# Mutating a minibinder against a carboxypeptidase regulatory-like domain

The target was a carboxypeptidase regulatory-like domain-containing protein from a Flavobacteriales bacterium.

Target sequence: MNKYILLLSALIMITPVALAQEESKYHIGRETAVENPVPGEGMIKGSVHSLHHLGHLAETEIDVTDGRQVEVDKHGRFEFEVDAGTHKIIVSHKGYKDLIIDKIVITEGKEVHINIALAPIEEEKKKKKN

Starting binder: QHHFMFSRDQLRQLFVDYILDQQGIRKVSQETVEELEEMFDEIVEQDPGIKEELSVLFREFLDESQ

Co-folded model of the target and the binder:
Amino acid sequence: MNKYILLLSALIMITPVALAQEESKYHIGRETAVENPVPGEGMIKGSVHSLHHLGHLAETEIDVTDGRQVEVDKHGRFEFEVDAGTHKIIVSHKGYKDLIIDKIVITEGKEVHINIALAPIEEEKKKKKN
Amino acid sequence: QHHFMFSRDQLRQLFVDYILDQQGIRKVSQETVEELEEMFDEIVEQDPGIKEELSVLFREFLDESQ
């Protein structure tokens, strides 16, 4: 086999796709007032969806740095109280890349909406599906 | 990739945050959020096919937010 044919095939198959591979994404969005505020607390609210498949990601877990785990609802939505201050969450779903969102600033009596889109793990896509 | 769509509820929330981000506004009243949600609902009612275009736009918006 000519080395040039092997080299060309490898470059076509690997390089452009690997460089274009997507990461999980988020946007920390608007802040609004909480309707029935609890002193010293605010809210983190939002939704999780897939970058590659239609719709939301039920069964996503959110690990909060205060030790709690929060599961999103069947529509991929979450809403939970936290102390006022700066927070980090880790968003995970089987078959998707973990996402760390830090520096979420929560003011007492306010909620922040976070938009989350998770990217599939490429090896998980290759293995599968079913 | 053009087959990927956010749900209508997710598009509504991304629409609100996209418009506010484009104007550099972070802190808003719930009334303003509701007005933007109503604007989104009217747009989609008049042109249901726009949801695919908005899904592409908001995917790019999320890319830029990194």

Every structure and binding effect described here was computed, not measured.

## Round 1

Binder valine 16, which rested against the target's Arg30 from helix 1, was changed to isoleucine. The modelled interaction became much weaker, and no reliable pose emerged. Isoleucine adds only one carbon, so space here may have been tight.

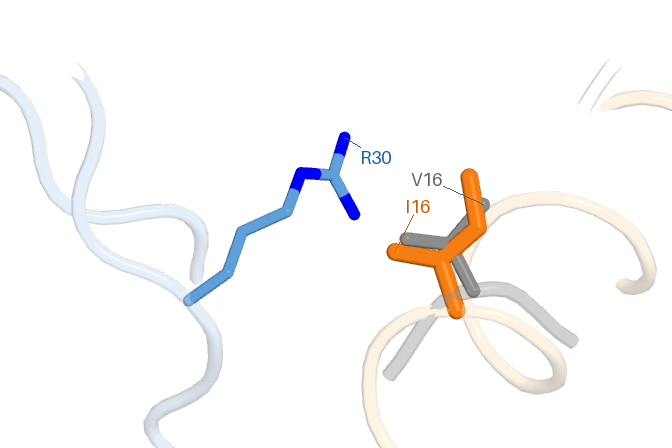
Valine 16 to isoleucine beside target Arg30, with the old side chain gray, the new one orange and target residues blue. Each close-up shows one of several predicted models, with close polar atoms joined by dashes; a bond that most other predictions lack is treated as absent in the text.

## Round 2

This round paired phenylalanine 4 to tyrosine with glutamine 30 to valine. The binder's loop residue Phe4 had lain against target Leu51, His52 and Leu54, while its Gln30, in helix 2, grazed target Thr32. The calculation strongly disfavored the pair and left the binder's placement uncertain. A hydroxyl may have fitted poorly among the leucines, but either mutation could have been responsible.

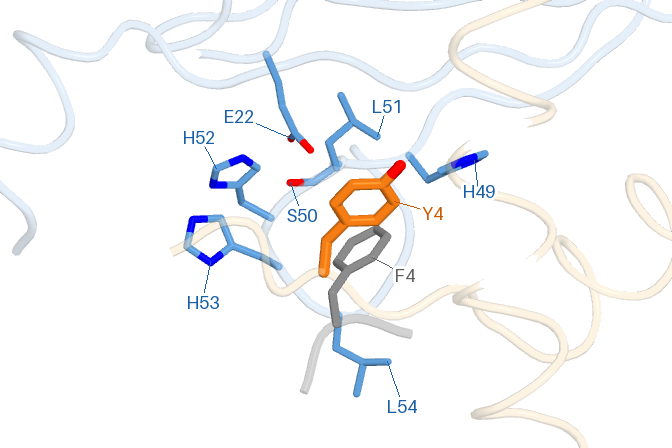
Phenylalanine 4 to tyrosine near target Leu51, His52 and Leu54.

## Round 3

The mutations were serine 7 to leucine and valine 16 to aspartate. The loop serine had brushed target Gly55 and His56, and the valine touched target Arg30. By the model, binding became far less likely, with no dependable pose. Despite the nearby arginine, aspartate may have been a poor substitute for nonpolar packing, though the leucine was not tested separately.

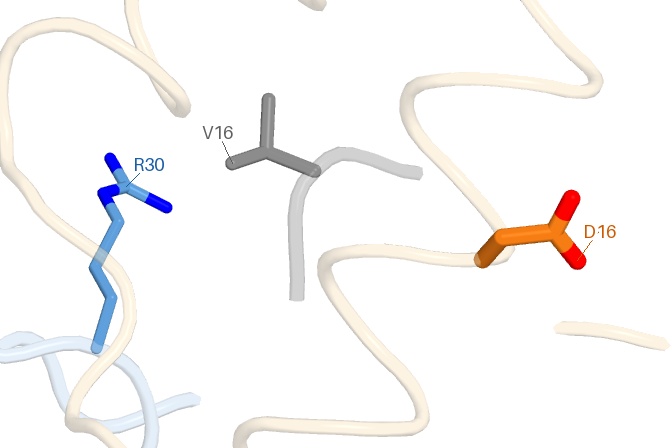
Valine 16 to aspartate beside target Arg30.

## Round 4

Phenylalanine 4 to tyrosine was combined with arginine 59 to lysine, in helix 3. Both original residues touched target Leu51, and the phenylalanine also met His52 and Leu54. The modelled interaction weakened sharply, and the binder could not be placed with confidence. Tyrosine was shared with round 2, which cast suspicion on it without isolating it.

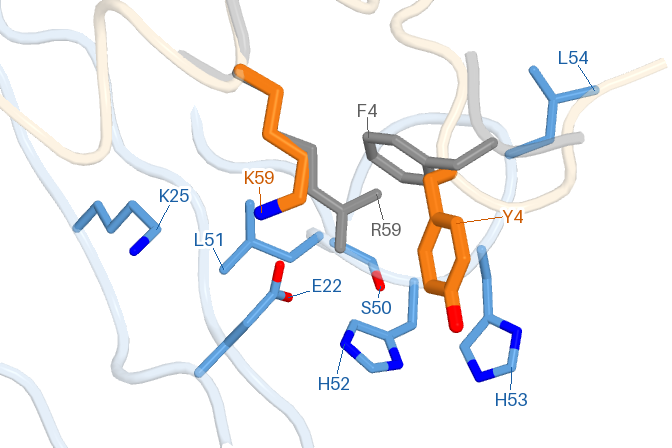
Phenylalanine 4 to tyrosine and arginine 59 to lysine near target Lys25, Leu51, His52 and Leu54.

## Round 5

In helix 1, leucine 14 to tryptophan replaced a side chain lying against target Asn115. This was heavily disfavored by the calculation, which found no convincing pose. The indole was probably too bulky for the space between helix and target strand.

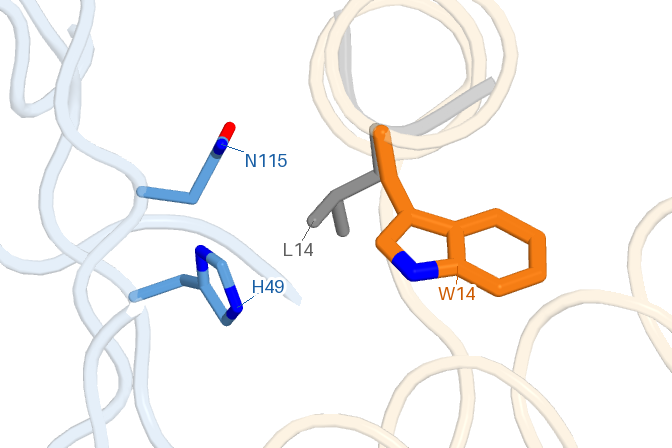
Leucine 14 to tryptophan near target His49 and Asn115.

## Round 6

Serine 29 to glutamine came with glutamine 66 to isoleucine. The loop serine had only skimmed target Thr32, whereas the terminal glutamine leaned on target Lys25 and hydrogen-bonded to the backbone of Tyr26. The model rated the variant much less likely to bind and gave no trustworthy pose. Isoleucine's side chain cannot hydrogen-bond, a plausible but unisolated cause.

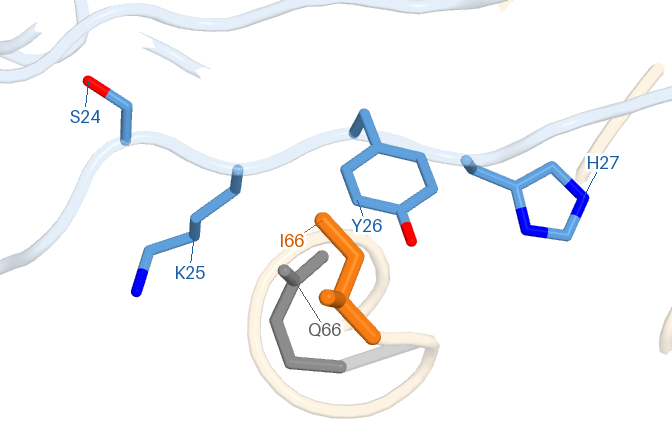
Glutamine 66 to isoleucine near target Lys25, Tyr26 and His27.

## Round 7

Histidine 2 to asparagine was paired with glutamine 10 to threonine. The histidine had no lasting target contact. The glutamine, in helix 1, touched target His49 and hydrogen-bonded to the backbone of Val48. The modelled interaction grew much stronger, and this variant became the baseline.

Binder Asn2 stayed clear of the target, and Thr10 kept the His49 contact without the hydrogen bond. Elsewhere, binder Ser7 gained a backbone hydrogen bond to target His49, and binder Leu62 reached target His27. The shorter threonine may have let the binder settle differently, although the two mutations were not separated.

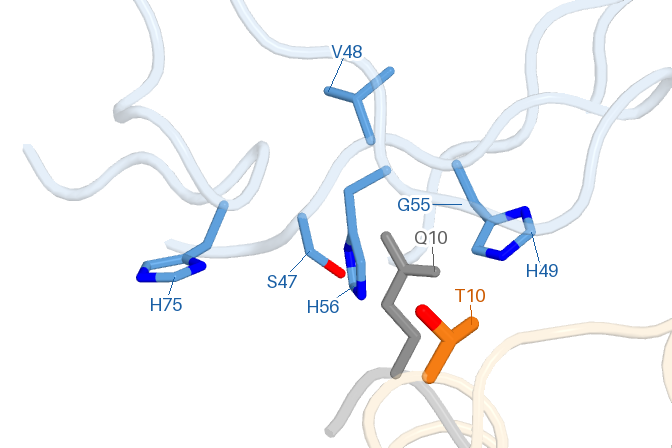
Glutamine 10 to threonine near target Val48, His49 and His56.

## Round 8

Phenylalanine 4 to arginine replaced a ring that now sat against target His49 and Leu51. The calculation strongly disfavored it, so the round 7 baseline stood.

The arginine hydrogen-bonded to the backbone of target Leu51 and His52 and touched Leu54. However, binder Ser7 lost its bond to target His49, binder Val28 left target Arg30, and binder Leu62 left target Lys25. In this background, the new bonds apparently came at the expense of the wider fit.

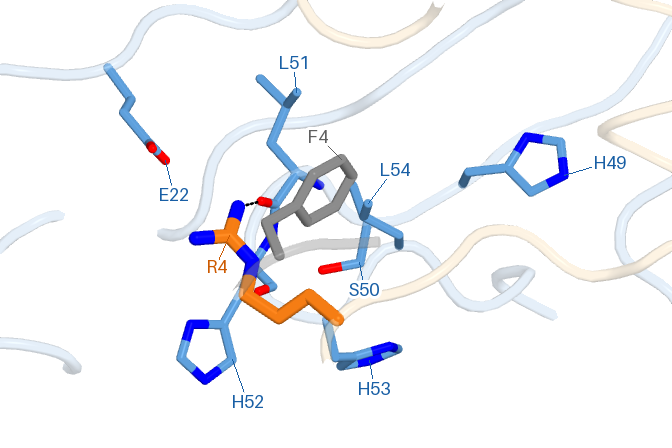
Phenylalanine 4 to arginine near target His49, Leu51, His52 and Leu54.

## Round 9

The mutation was phenylalanine 6 to leucine, at a loop position resting on target His49. Binding became far less likely by the model, and the pose was unreliable. A flat aromatic face may have suited the histidine ring better than a branched side chain did.

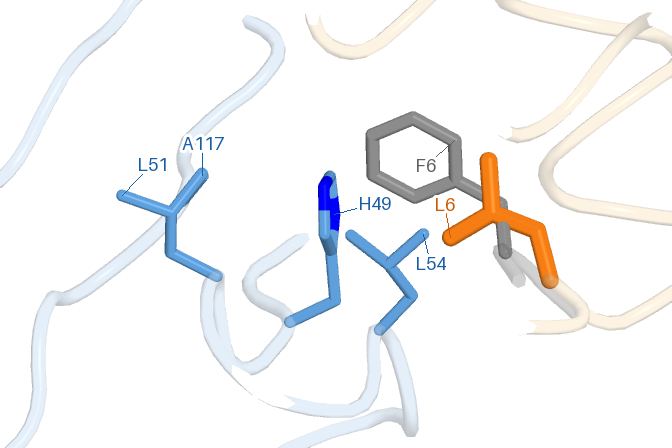
Phenylalanine 6 to leucine near target His49, Leu51 and Leu54.

## Round 10

Aspartate 9 to tyrosine accompanied arginine 26 to tryptophan. The aspartate, in helix 1, formed a salt bridge with target Arg77, and the loop arginine made a backbone-to-backbone hydrogen bond with target Glu31. The modelled interaction was much weaker, with no settled pose. Losing the salt bridge or crowding the loop could each have explained it.

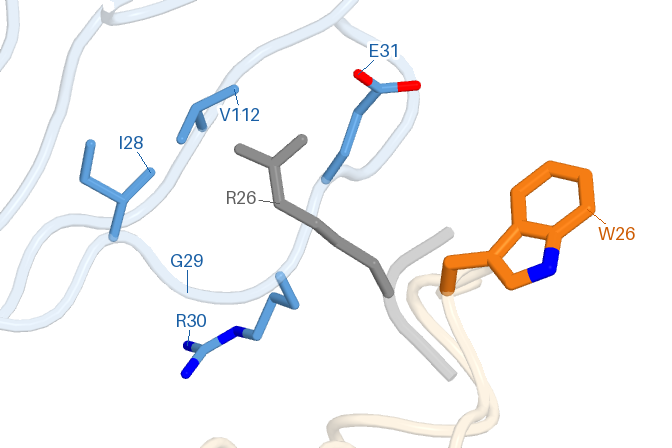
Arginine 26 to tryptophan near target Arg30 and Glu31.

## Round 11

Lysine 27 to tryptophan was tried with leucine 62 to alanine. The loop lysine lay against target Glu31, and the leucine, in helix 3, covered target Lys25, Tyr26 and His27. The pair was heavily disfavored by the calculation and yielded no credible pose. Alanine probably gave up useful packing, while tryptophan removed a positive charge beside an acid; their shares were unknown.

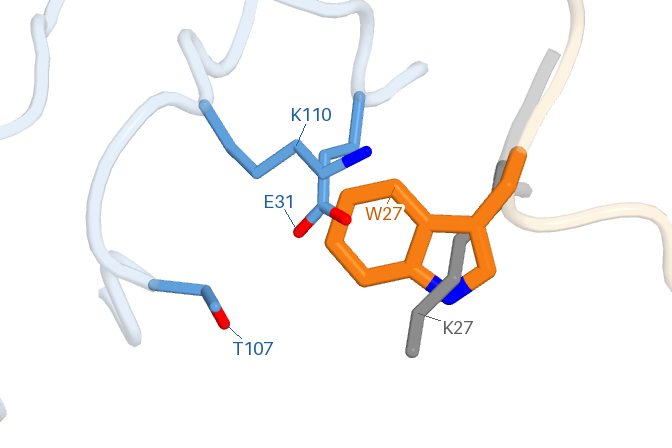
Lysine 27 to tryptophan near target Glu31, Thr107 and Lys110.

## Round 12

Histidine 3 to leucine was combined with threonine 10 to tyrosine. The histidine had no persistent target contact, and the threonine touched target His49. By the model, the variant was more likely to bind, and it became the baseline.

Binder Leu3 remained away from the target. Binder Tyr10 lay against target His49, His56 and Ile116 and hydrogen-bonded to the Ile116 backbone, while binder Arg59 gained a bond to the backbone of target Leu51. The ring's broader reach was the likelier explanation, though an effect of the leucine was not excluded.

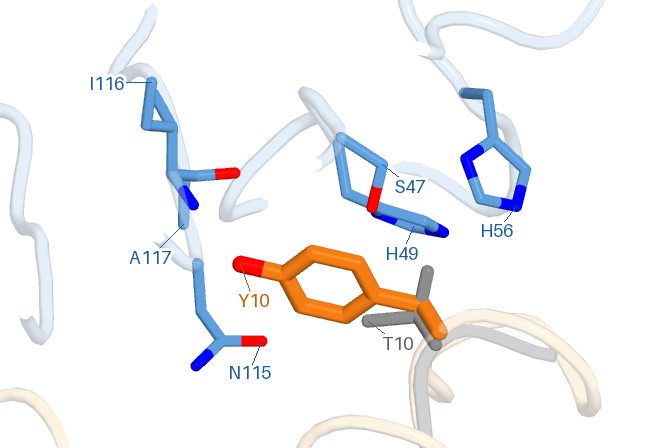
Threonine 10 to tyrosine near target His49, His56 and Ile116.

## Round 13

Phenylalanine 4 to arginine was tried on the new baseline, where the ring touched target Leu51 and His52. The modelled interaction got stronger, and the arginine was carried forward.

It formed a salt bridge with target Glu22 and stayed against His52, and binder Arg26 gained a salt bridge with target Glu31. In round 8, the same mutation had bonded to backbone instead. The intervening mutations at binder positions 3 and 10 may have positioned the loop so that arginine could reach the acid.

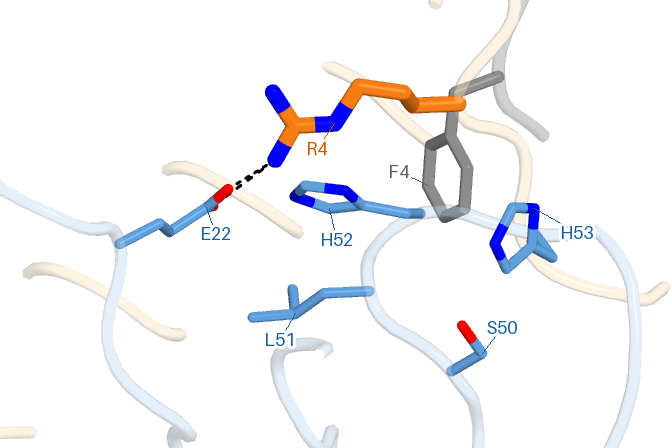
Phenylalanine 4 to arginine near target Glu22, Leu51 and His52.

## Round 14

Valine 16 to tryptophan altered the helix 1 contact with target Arg30. The calculation strongly disfavored it and produced no reliable pose. Tryptophan often stacks well on arginine, but as with isoleucine, there may have been too little room.

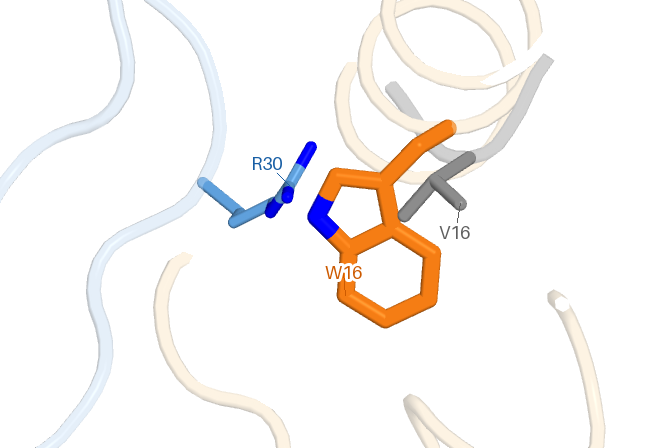
Valine 16 to tryptophan beside target Arg30.

## Round 15

Tyrosine 10 to phenylalanine removed the hydroxyl from a residue that touched target His49 and Ile116 and hydrogen-bonded to the Ile116 backbone. The modelled interaction was essentially unchanged, and the baseline kept tyrosine.

Phenylalanine lost the bond but lay against target His49, Asn115, Ile116 and Ala117, and binder Gln66 picked up contact with target Tyr26. Either the hydroxyl added little or the extra packing offset its loss.

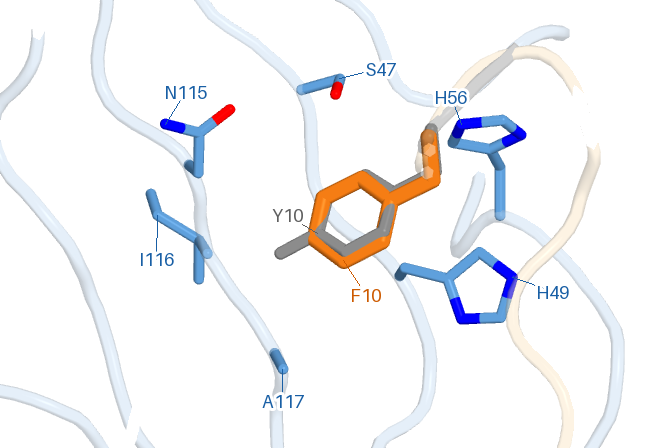
Tyrosine 10 to phenylalanine near target His49, Asn115, Ile116 and Ala117.

## Round 16

Methionine 5 to glutamate was paired with glutamine 66 to valine. The loop methionine lightly touched target His49, His53 and Leu54, and the glutamine met target Lys25 and bonded to the Tyr26 backbone. The model judged binding much less likely.

Binder Glu5 only grazed target His49 and His53, Val66 had no lasting contact, and binder Asp17 lost touch with target His27. As in round 6, losing the terminal glutamine was a plausible cause, but it was not isolated.

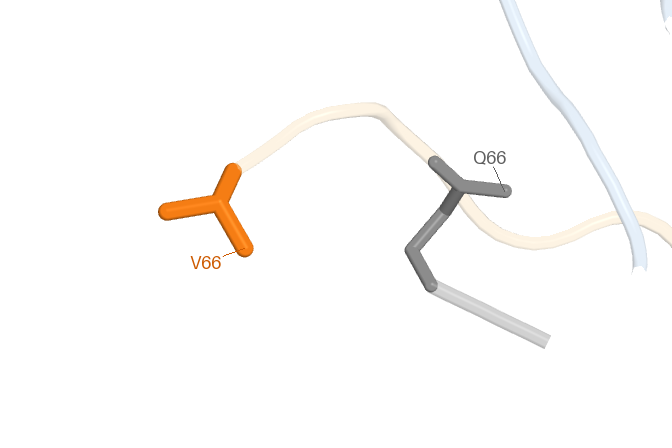
Glutamine 66 to valine, with no target residue drawn.

## Round 17

The mutation was aspartate 17 to tyrosine, in helix 1. The aspartate lay against target His27 and Gly29, formed a salt bridge with Arg30, and hydrogen-bonded to Asn115 and the Arg30 backbone. The modelled interaction became far weaker, leaving the pose unresolved. A large neutral ring probably could not replace a compact carboxylate in this polar network.

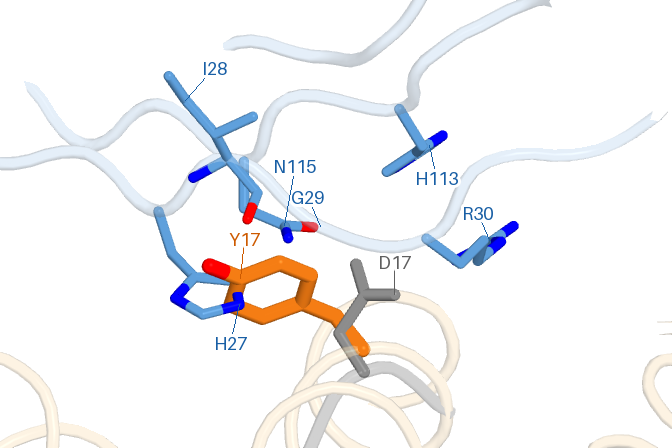
Aspartate 17 to tyrosine near target His27, Gly29, Arg30 and Asn115.

## Round 18

Valine 28 to arginine came with leucine 62 to glutamate. The loop valine touched target Arg30 and paired with Glu31 through their backbones, while the leucine rested on target Lys25 and Tyr26. The calculation heavily disfavored the combination and could not place it reliably. Repulsion between arginines or lost leucine packing could each have contributed.

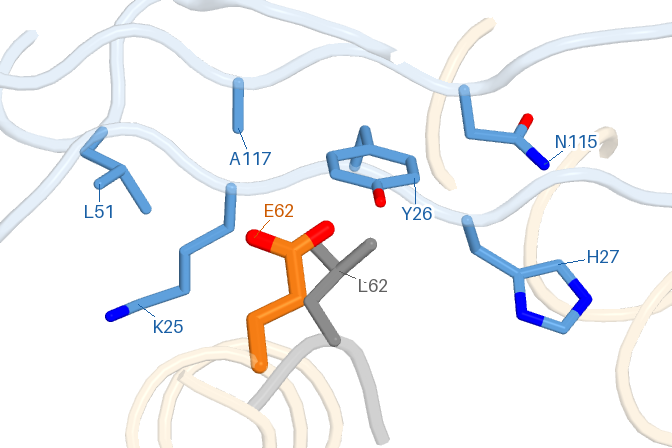
Leucine 62 to glutamate near target Lys25, Tyr26 and His27.

## Round 19

Arginine 4 to lysine was tested with leucine 14 to lysine. The arginine had a salt bridge with target Glu22 and touched His52, and the leucine lay against target Asn115. By the model, this variant was far less likely to bind, with no dependable pose. Lysine kept the charge at position 4, so lost guanidinium geometry or a partly buried charge at 14 may have been responsible.

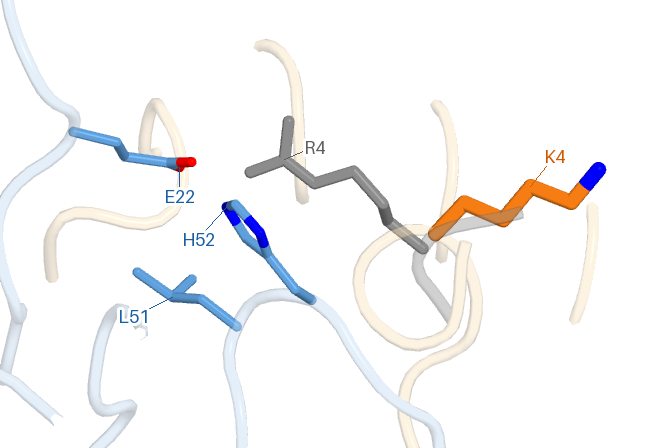
Arginine 4 to lysine near target Glu22, Leu51 and His52.

## The resulting design

The best design came from round 13 and carried Asn2, Leu3, Arg4 and Tyr10. Its modelled interaction was much stronger than the starting binder's, and its interface was predicted with confidence.

Final binder: QNLRMFSRDYLRQLFVDYILDQQGIRKVSQETVEELEEMFDEIVEQDPGIKEELSVLFREFLDESQ

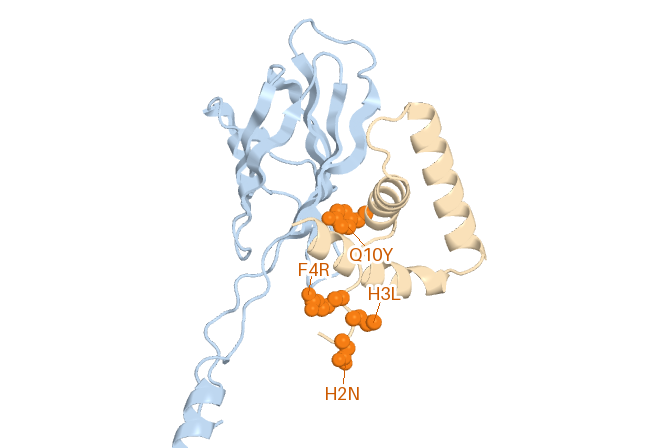
The final complex, with the target pale blue, the binder pale orange and side chains that differ from the start as orange spheres.

## What the predictions favored

The target's Arg30 anchored much of the modelled interface. The predictions favored a compact acid at binder position 17 and valine at 16. Binder Gln13, Leu20, Val28 and Val33 also met this arginine, and the backbones of binder Arg26 and Val28 paired with target Glu31.

Near target His49, the predictions favored phenylalanine at binder position 6 and either tyrosine or phenylalanine at 10. Arginine at binder position 4 was favored only in the background with Leu3 and Tyr10, where it reached target Glu22. Leucine at binder position 14 suited target Asn115.

With less certainty, because they changed only in pairs, the calculations supported keeping binder Asp9 opposite target Arg77, and nonpolar Leu62 and hydrogen-bonding Gln66 along target Lys25 and Tyr26. The clearest predicted liabilities were extra bulk at binder positions 14 and 16, leucine in place of the ring at 6, and tyrosine in place of the acid at 17.